The binder covers a face of a bacterial DUF4258 domain-containing protein where hydrophobic strand residues lie between arginine-rich helices and an acidic loop.

Target sequence: MKSEKINLSAHAKRVIFERNIKHKWIEDTINNPDKREPDSTDTSIEHRLKIIEEYGSRVLRVICKKNIEPTLVITTFFDRREKGKLK

The starting design, a 91-residue minibinder, meets this face with helices 1 and 3: QQEEKEEEDIDELEDELDEIFYNTIKELKRKKEKPTPSSILKALPKKLSDLIEKYLKKGMSPDEILKIIAPKFIRFMRDVDELYYYFFNNQ

Structure prediction before any mutation:
């Protein structure tokens, strides 16, 4: 899948603004993640991870809800523990 | 030099704080507890004290640390009803 429509929760919009996350990074992570993993507590929630090369190769973790259309981004943050571990 | 190190520490602190807030909601979901001011204030103190201690050891002042944490915590508290809806309403 090359492109998905994306909804952002009010919380996700706030985090994106506060952390100066580019919308392109969110879109790239949703549409072309480097890693996908299910949430450990809710199977309707998925984590999508992408290396953001233009921002020091930090790993952006986007947490989204799969059972809502369009796909909803619940929140996002840079996951420092994943830096250097993704392929 | 000092300012560059402090900017990196601030970015790292903010990233870790956003993750802590997510993990706090996830913990409350696991325990089947509503995300209220009371339940969040019971779940957060250890996570925040560990984070604060880390950055004190890295040389940030208590004032600098709290200037970052306090406004982000206030904004997180404003978002908890929405987060609760998406995590709990679909059970």
């Amino acid at each position: 899948m090359k492109s998905e429509k994306i909804n952002l929760s009010a919380h996700a919009k706030r985090v994106i603004f506060e952390r100066n996350i580019k919308h392109k990074w969110i879109e790239d992570t949703i549409n072309n993640p480097d890693k996908r993993e299910p949430d450990s507590t809710d199977t309707s929630i998925e984590h999508r991870l992408k290396i953001i090369e233009e921002y020091g190769s930090r790993v952006l973790r986007v947490i989204c809800k799969k059972n809502i259309e369009p796909t909803l981004v619940i929140t996002t943050f840079f996951d420092r523990r994943e830096k250097g571990k993704l392929k | 030099q000092q300012e560059e190190k402090e900017e990196e520490d601030i970015d790292e602190l903010e990233d870790e704080l956003d993750e802590i807030f997510y993990n706090t909601i996830k913990e409350l979901k696991r325990k089947k507890e509503k995300p209220t001011p009371s339940s969040i204030l019971k779940a957060l103190p250890k996570k925040l004290s560990d984070l604060i201690e880390k950055y004190l050891k890295k040389g940030m002042s208590p004032d600098e640390i709290l200037k970052i944490i306090a406004p982000k915590f206030i904004r997180f508290m404003r978002d908890v009803d929405e987060l609760y809806y998406y995590f709990f309403n679909n059970q």

All structures and binding outcomes here are computed predictions, with no experiment behind them. Each candidate is built on the current lead, initially the starting design. Residues belong to the binder unless marked as the target's.

## Candidate 1

The changes are alanine in place of Asp79 and valine in place of both Glu82 and Phe87. Predicted affinity: much worse. In the lead, these helix 3 residues meet target His11 and Arg14, the nearby backbone, and target Ile45 and Ile74, respectively. Smaller side chains probably sacrifice that fit, though the variant cannot be placed reliably.

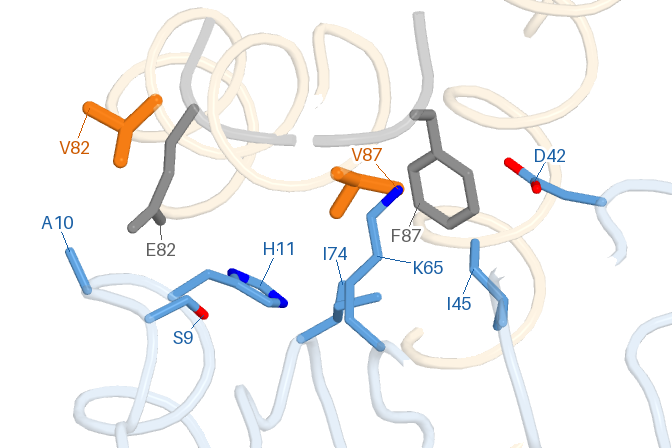
Valine in place of Phe87 and Glu82 (old side chains gray, new orange), with target His11, Ile45 and Ile74 in blue. Here and below, any dashes link polar atoms that lie close in one sampled model; the description keeps to bonds found in a majority of the models.

## Candidate 2

Histidine in place of Glu12 and Glu19, lysine in place of Glu82 — predicted call: worse. The glutamates lie against target Arg80, Phe77 and Ala10, respectively. No dependable complex emerges, but removing acids plausibly weakens attraction to this arginine-rich surface.

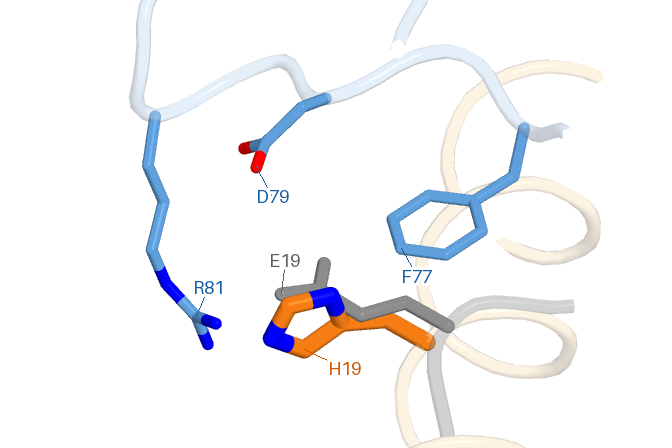
Histidine in place of Glu19, with target Phe77, Asp79 and Arg81.

## Candidate 3

With glutamine in place of Asp15 and phenylalanine in place of Tyr22, the modelled interaction roughly keeps its strength, and the lead stays. Salt bridges from position 15 disappear, as do the tyrosine's hydrogen bonds to target Asp39 and His47. Glutamine's new hydrogen bonds to target Asp79 and the target Arg80 backbone may compensate.

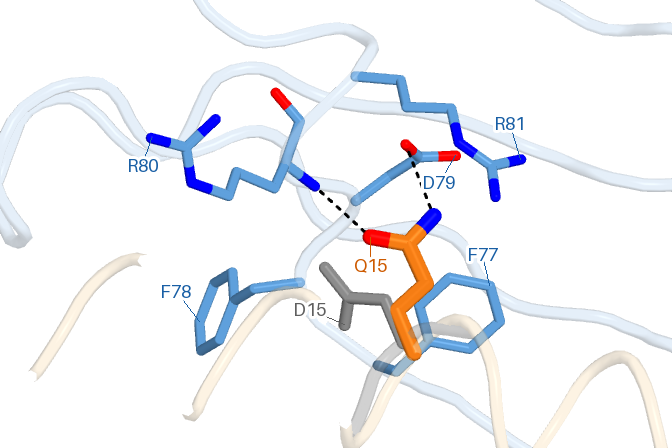
Glutamine in place of Asp15 near target Asp79 and Arg80, with the old binder overlaid on the new pose.

## Candidate 4

Where tryptophan stands in place of Glu12 and histidine in place of Asp79 and Glu82, predicted affinity falls steeply. The acids contact target Arg80, Arg14 and His11. Lost negative charge may again matter, but the new arrangement is uncertain.

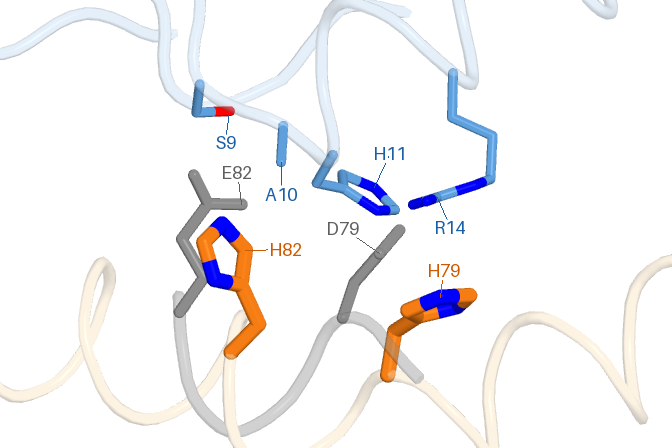
Histidine in place of Glu82 and Asp79, with target Ala10, His11 and Arg14.

## Candidate 5

After putting aspartate in place of Glu16, arginine in place of Glu19 and leucine in place of Tyr86, predicted affinity is higher. This becomes the current lead. Position 19 still rests on target Phe77 and escapes repulsion from target Asp79, although it now neighbours the like-charged target Arg81. Position 86 shifts from target Leu72 to Ile74, and Asp16 grazes target Arg80. No single change can be credited.

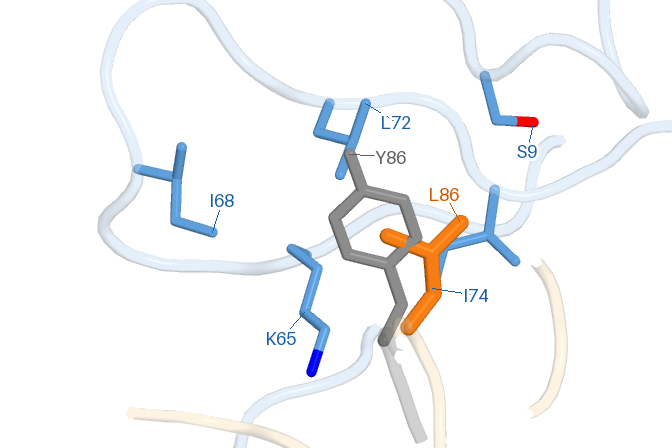
Leucine in place of Tyr86, with target Lys65, Leu72 and Ile74.

## Candidate 6

Were the binder to take valine in place of Glu12 and glutamate in place of Asp15, the expected result would be a large loss of binding. Both still touch target Arg80, but position 15 loses its salt bridges to target Arg19 and Arg80. The longer acid may fit poorly, or Glu12's charge may be missed.

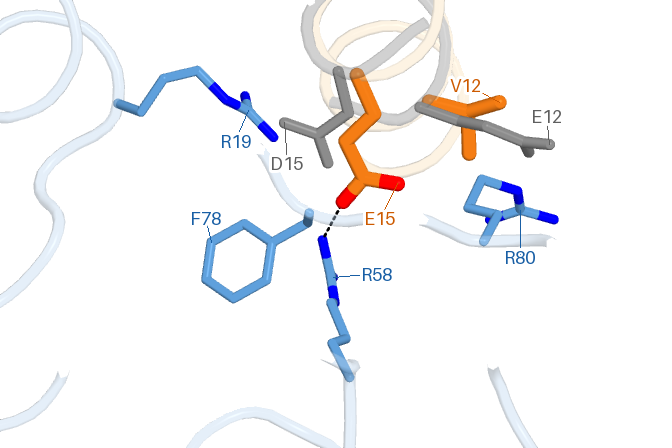
Glutamate in place of Asp15 and valine in place of Glu12, with target Arg19 and Arg80.

## Candidate 7

The changes are asparagine in place of Asp11 and aspartate in place of Glu12. Predicted affinity: worse. Neutral Asn11 hydrogen-bonds to target Arg19 but forfeits the salt bridges to target Arg19 and Arg58. Target Arg80 pairs with Asp12 and Asp16 instead of Asp15, apparently without making up the difference.

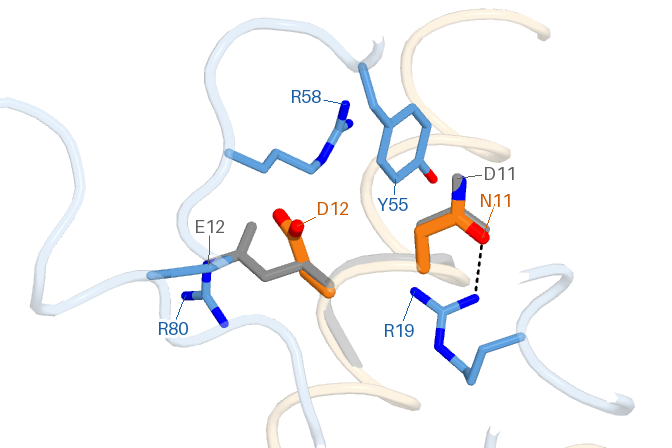
Asparagine in place of Asp11 and aspartate in place of Glu12, with target Arg19, Arg58 and Arg80.

## Candidate 8

Asparagine in place of Glu12, lysine in place of Arg30, glutamate in place of Asp79 — predicted call: far worse. The originals touch target Arg80, Thr41 and His11, respectively. Without a trustworthy bound structure, the cost of these mild changes is unexplained.

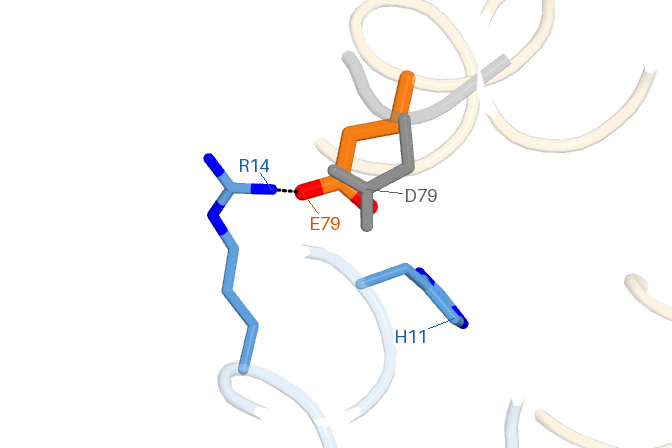
Glutamate in place of Asp79, with target His11 and Arg14.

## Candidate 9

With lysine in place of Asp11, tyrosine in place of Asp15 and valine in place of Leu83, the modelled interaction loses much of its strength. Both aspartates pair with target Arg19, which lysine could repel, and Leu83 leans on target His11. The variant's own contacts are unresolved.

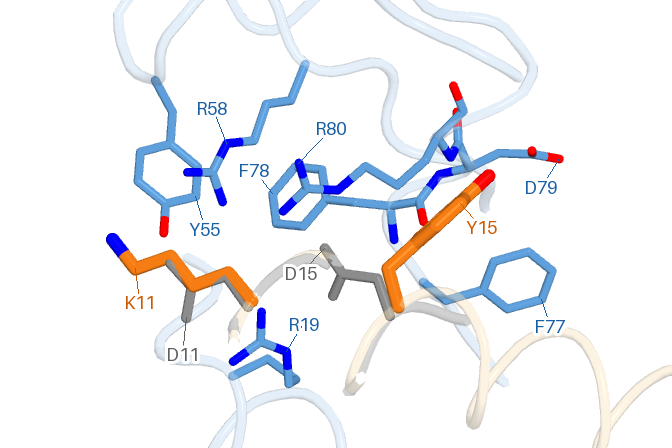
Tyrosine in place of Asp15 and lysine in place of Asp11, overlaid on the earlier pose near target Arg19, Arg58 and Arg80.

## Candidate 10

Where tyrosine stands in place of Glu12 and Asp79, and leucine in place of Asp15, predicted affinity drops sharply. Bulky neutral residues cannot supply the lead's salt bridges to target Arg14, Arg19 and Arg80, which may be why no clear binding mode appears.

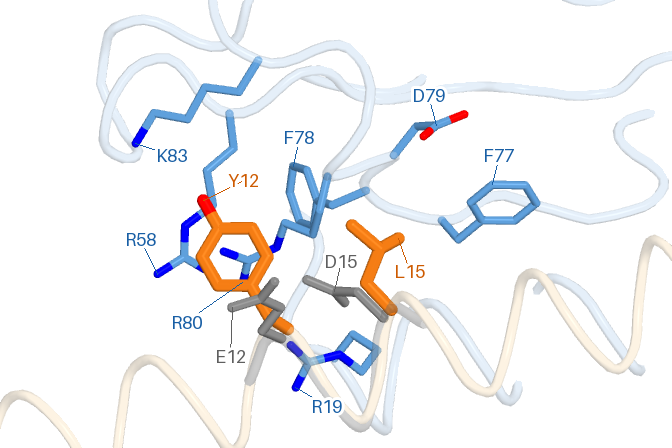
Leucine in place of Asp15 and tyrosine in place of Glu12, overlaid on the earlier pose near target Arg19 and Arg80.

## Candidate 11

After putting histidine in place of Asp79 alone, predicted affinity is lower. Histidine still touches target His11 and Arg14, but without the hydrogen bond and salt bridge, which seem useful in this lead.

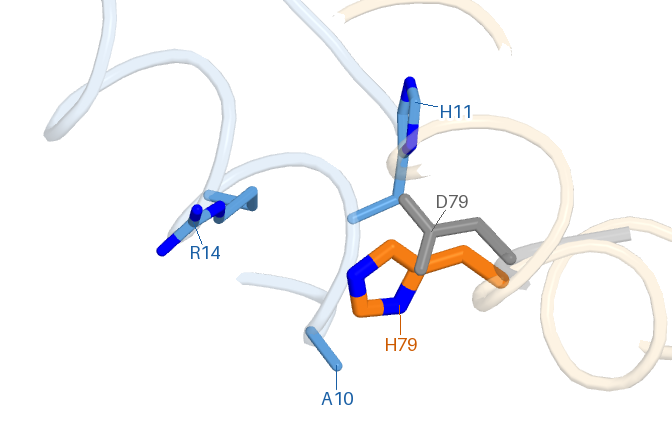
Histidine in place of Asp79, with target His11 and Arg14.

## Candidate 12

Were the binder to take lysine in place of Glu8, the expected result would be weaker binding. Glu8 only brushes target Arg58 and Arg80, and lysine finds no lasting partner. Charge seems to matter even at the rim.

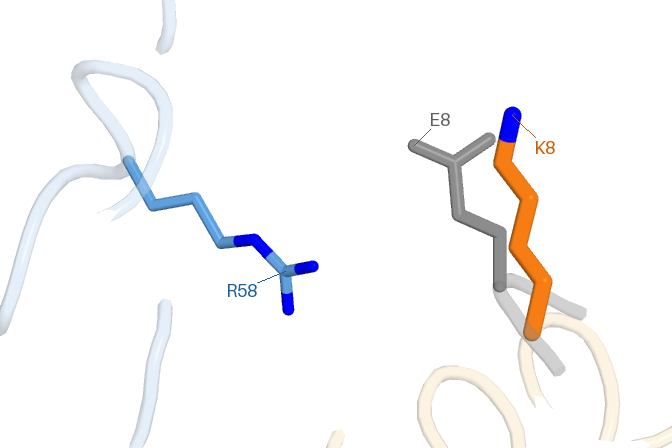
Lysine in place of Glu8, with target Arg58.

## Candidate 13

The changes are lysine in place of Arg19 and Leu83, and asparagine in place of Arg30. Predicted affinity: much worse. Lys19 gains a salt bridge to target Asp79 and Asn30 stays against target Thr41, but position 83 leaves target His11, and Tyr22 releases target His47 and Phe77. These losses probably outweigh the gain.

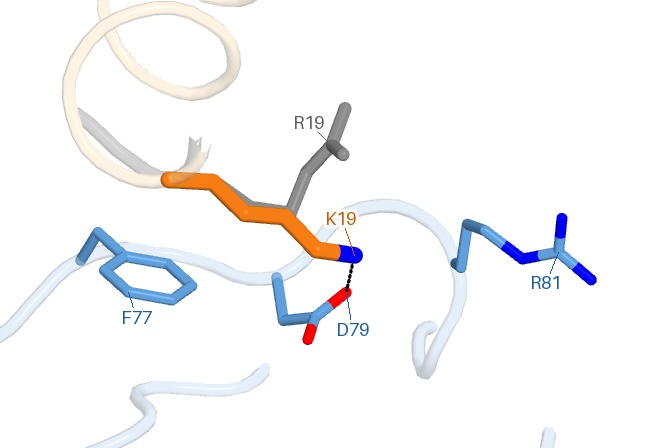
Lysine in place of Arg19, with target Phe77, Asp79 and Arg81.

## Candidate 14

Serine in place of Asp16, tryptophan in place of Arg30, glutamate in place of Lys72 — predicted call: worse. Positions 16 and 30 lose touch with the target. Position 72 now repels its former partner, target Glu18, and pairs with target Arg19, perhaps drawing it from Asp11 and Asp15, whose bridges to it vanish.

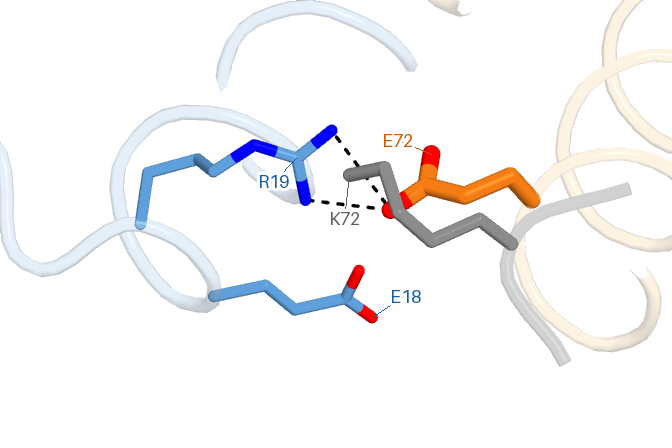
Glutamate in place of Lys72, with target Glu18 and Arg19.

## Candidate 15

With proline in place of Glu14, glutamate in place of Asp15 and tyrosine in place of Lys29, the modelled interaction weakens greatly. The originals form salt bridges with target Arg19, Arg80 and Asp42. No convincing placement is found, and proline may distort helix 1.

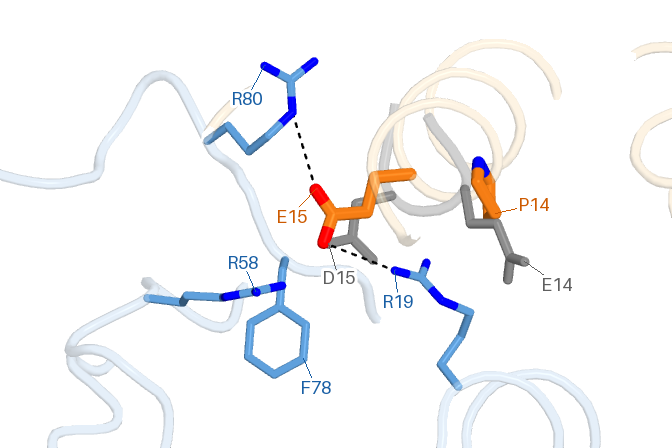
Glutamate in place of Asp15 and proline in place of Glu14, with target Arg19 and Arg80.

## Candidate 16

Where tyrosine stands in place of Lys54, lysine in place of Arg75 and isoleucine in place of Leu86, predicted affinity climbs. All three carry forward. On helix 2, position 54 newly reaches target Arg80, which switches its salt bridge from Asp15 to Asp16. Lys75 keeps the bridge to target Glu18, and Ile86 touches target Leu72 as well as Ile74. The added packing may explain the gain.

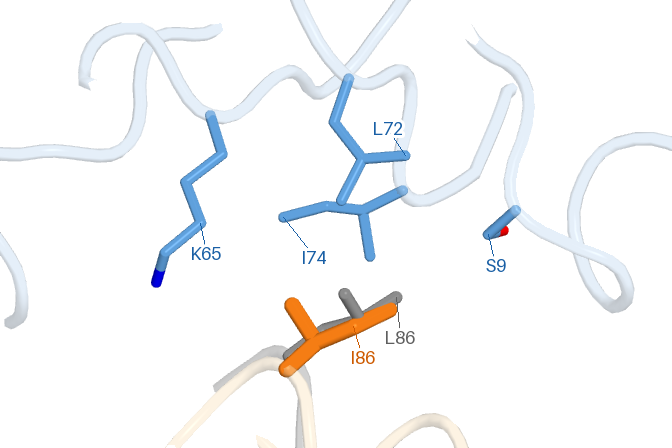
Isoleucine in place of Leu86, with target Lys65, Leu72 and Ile74.

## Candidate 17

After putting asparagine in place of Asp18 and histidine in place of Asp79, predicted affinity is higher, making this the current lead. Position 18 stays on target Val15 and Phe77. Position 79 disengages, while Phe87 gains contact with target His11. Several salt bridges are lost, so the contacts do not readily explain the result. Since His79 alone hurts an earlier lead, its effect may depend on context, or Asn18 may outweigh it.

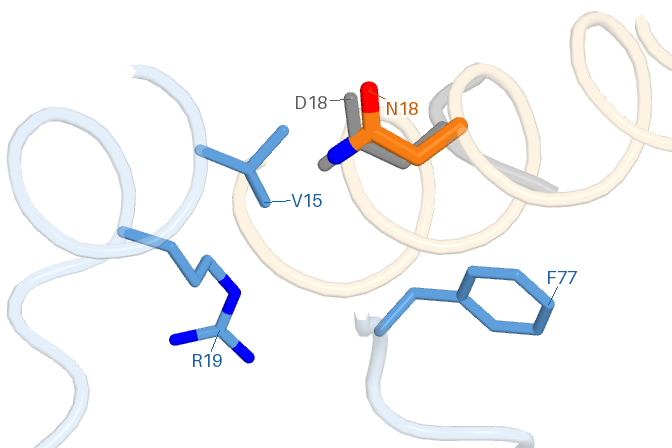
Asparagine in place of Asp18, with target Val15, Arg19 and Phe77.

## Candidate 18

Were the binder to take glycine in place of Asn89, the expected result would be improved binding, and the change is kept. This loop position goes from glancing contact with target Lys65 to a backbone hydrogen bond, plausibly allowed by glycine's flexibility.

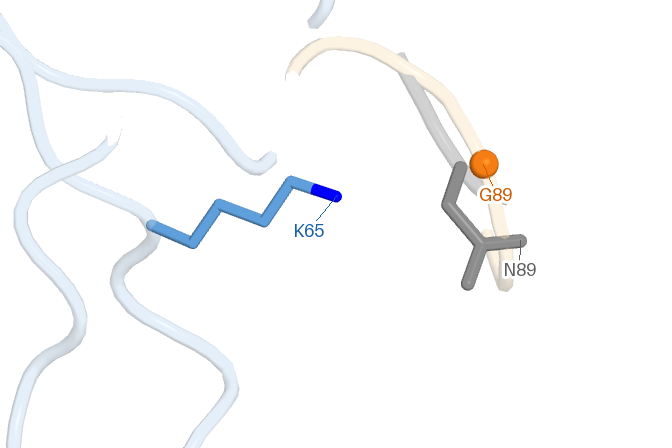
Glycine in place of Asn89, with target Lys65.

## What the target wants

Candidate 18 is the best overall and also carries the changes from candidates 5, 16 and 17. Its interface is confidently modelled, and it is predicted to bind far better than the start.

Final sequence: QQEEKEEEDIDELEDDLNRIFYNTIKELKRKKEKPTPSSILKALPKKLSDLIEYYLKKGMSPDEILKIIAPKFIKFMRHVDELYYIFFGNQ

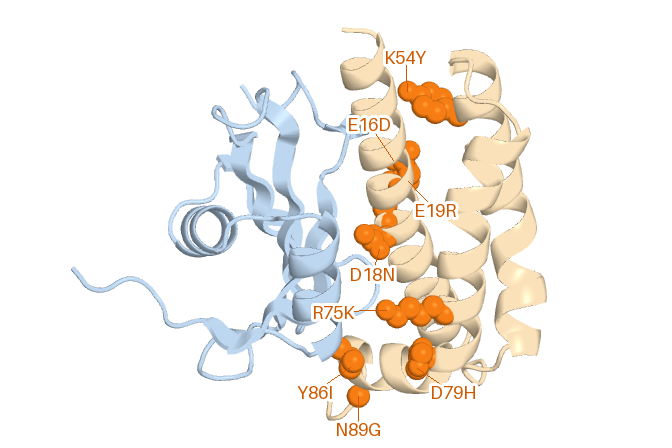
The final complex, with the target pale blue, the binder pale orange and side chains that differ from the start as orange spheres.

On helix 1, the predictions favor aspartates at 11, 15 and 16 facing target Arg19 and Arg80, with Asn18 and Arg19 over target Phe77, an aromatic ring at 22 on the strands, and Lys26 by the acidic loop. From helix 2, Tyr54 lies against target Arg80.

On helix 3, they favor positive residues at 72 and 75 for target Glu18, and hydrophobic residues at 83, 87 and 88 over target His11, Ile74 and Ile45. Glycine suits position 89, next to target Lys65.

They disfavor lysine at 8 and, less certainly, positive charge at 11, an acid at 72 and proline in helix 1. Every candidate replacing Glu12, Glu82 or Leu83 fares worse, though none isolates those changes. Conserving charge is no guarantee either: both candidates with glutamate at 15 fall far behind, while the one with glutamine holds level.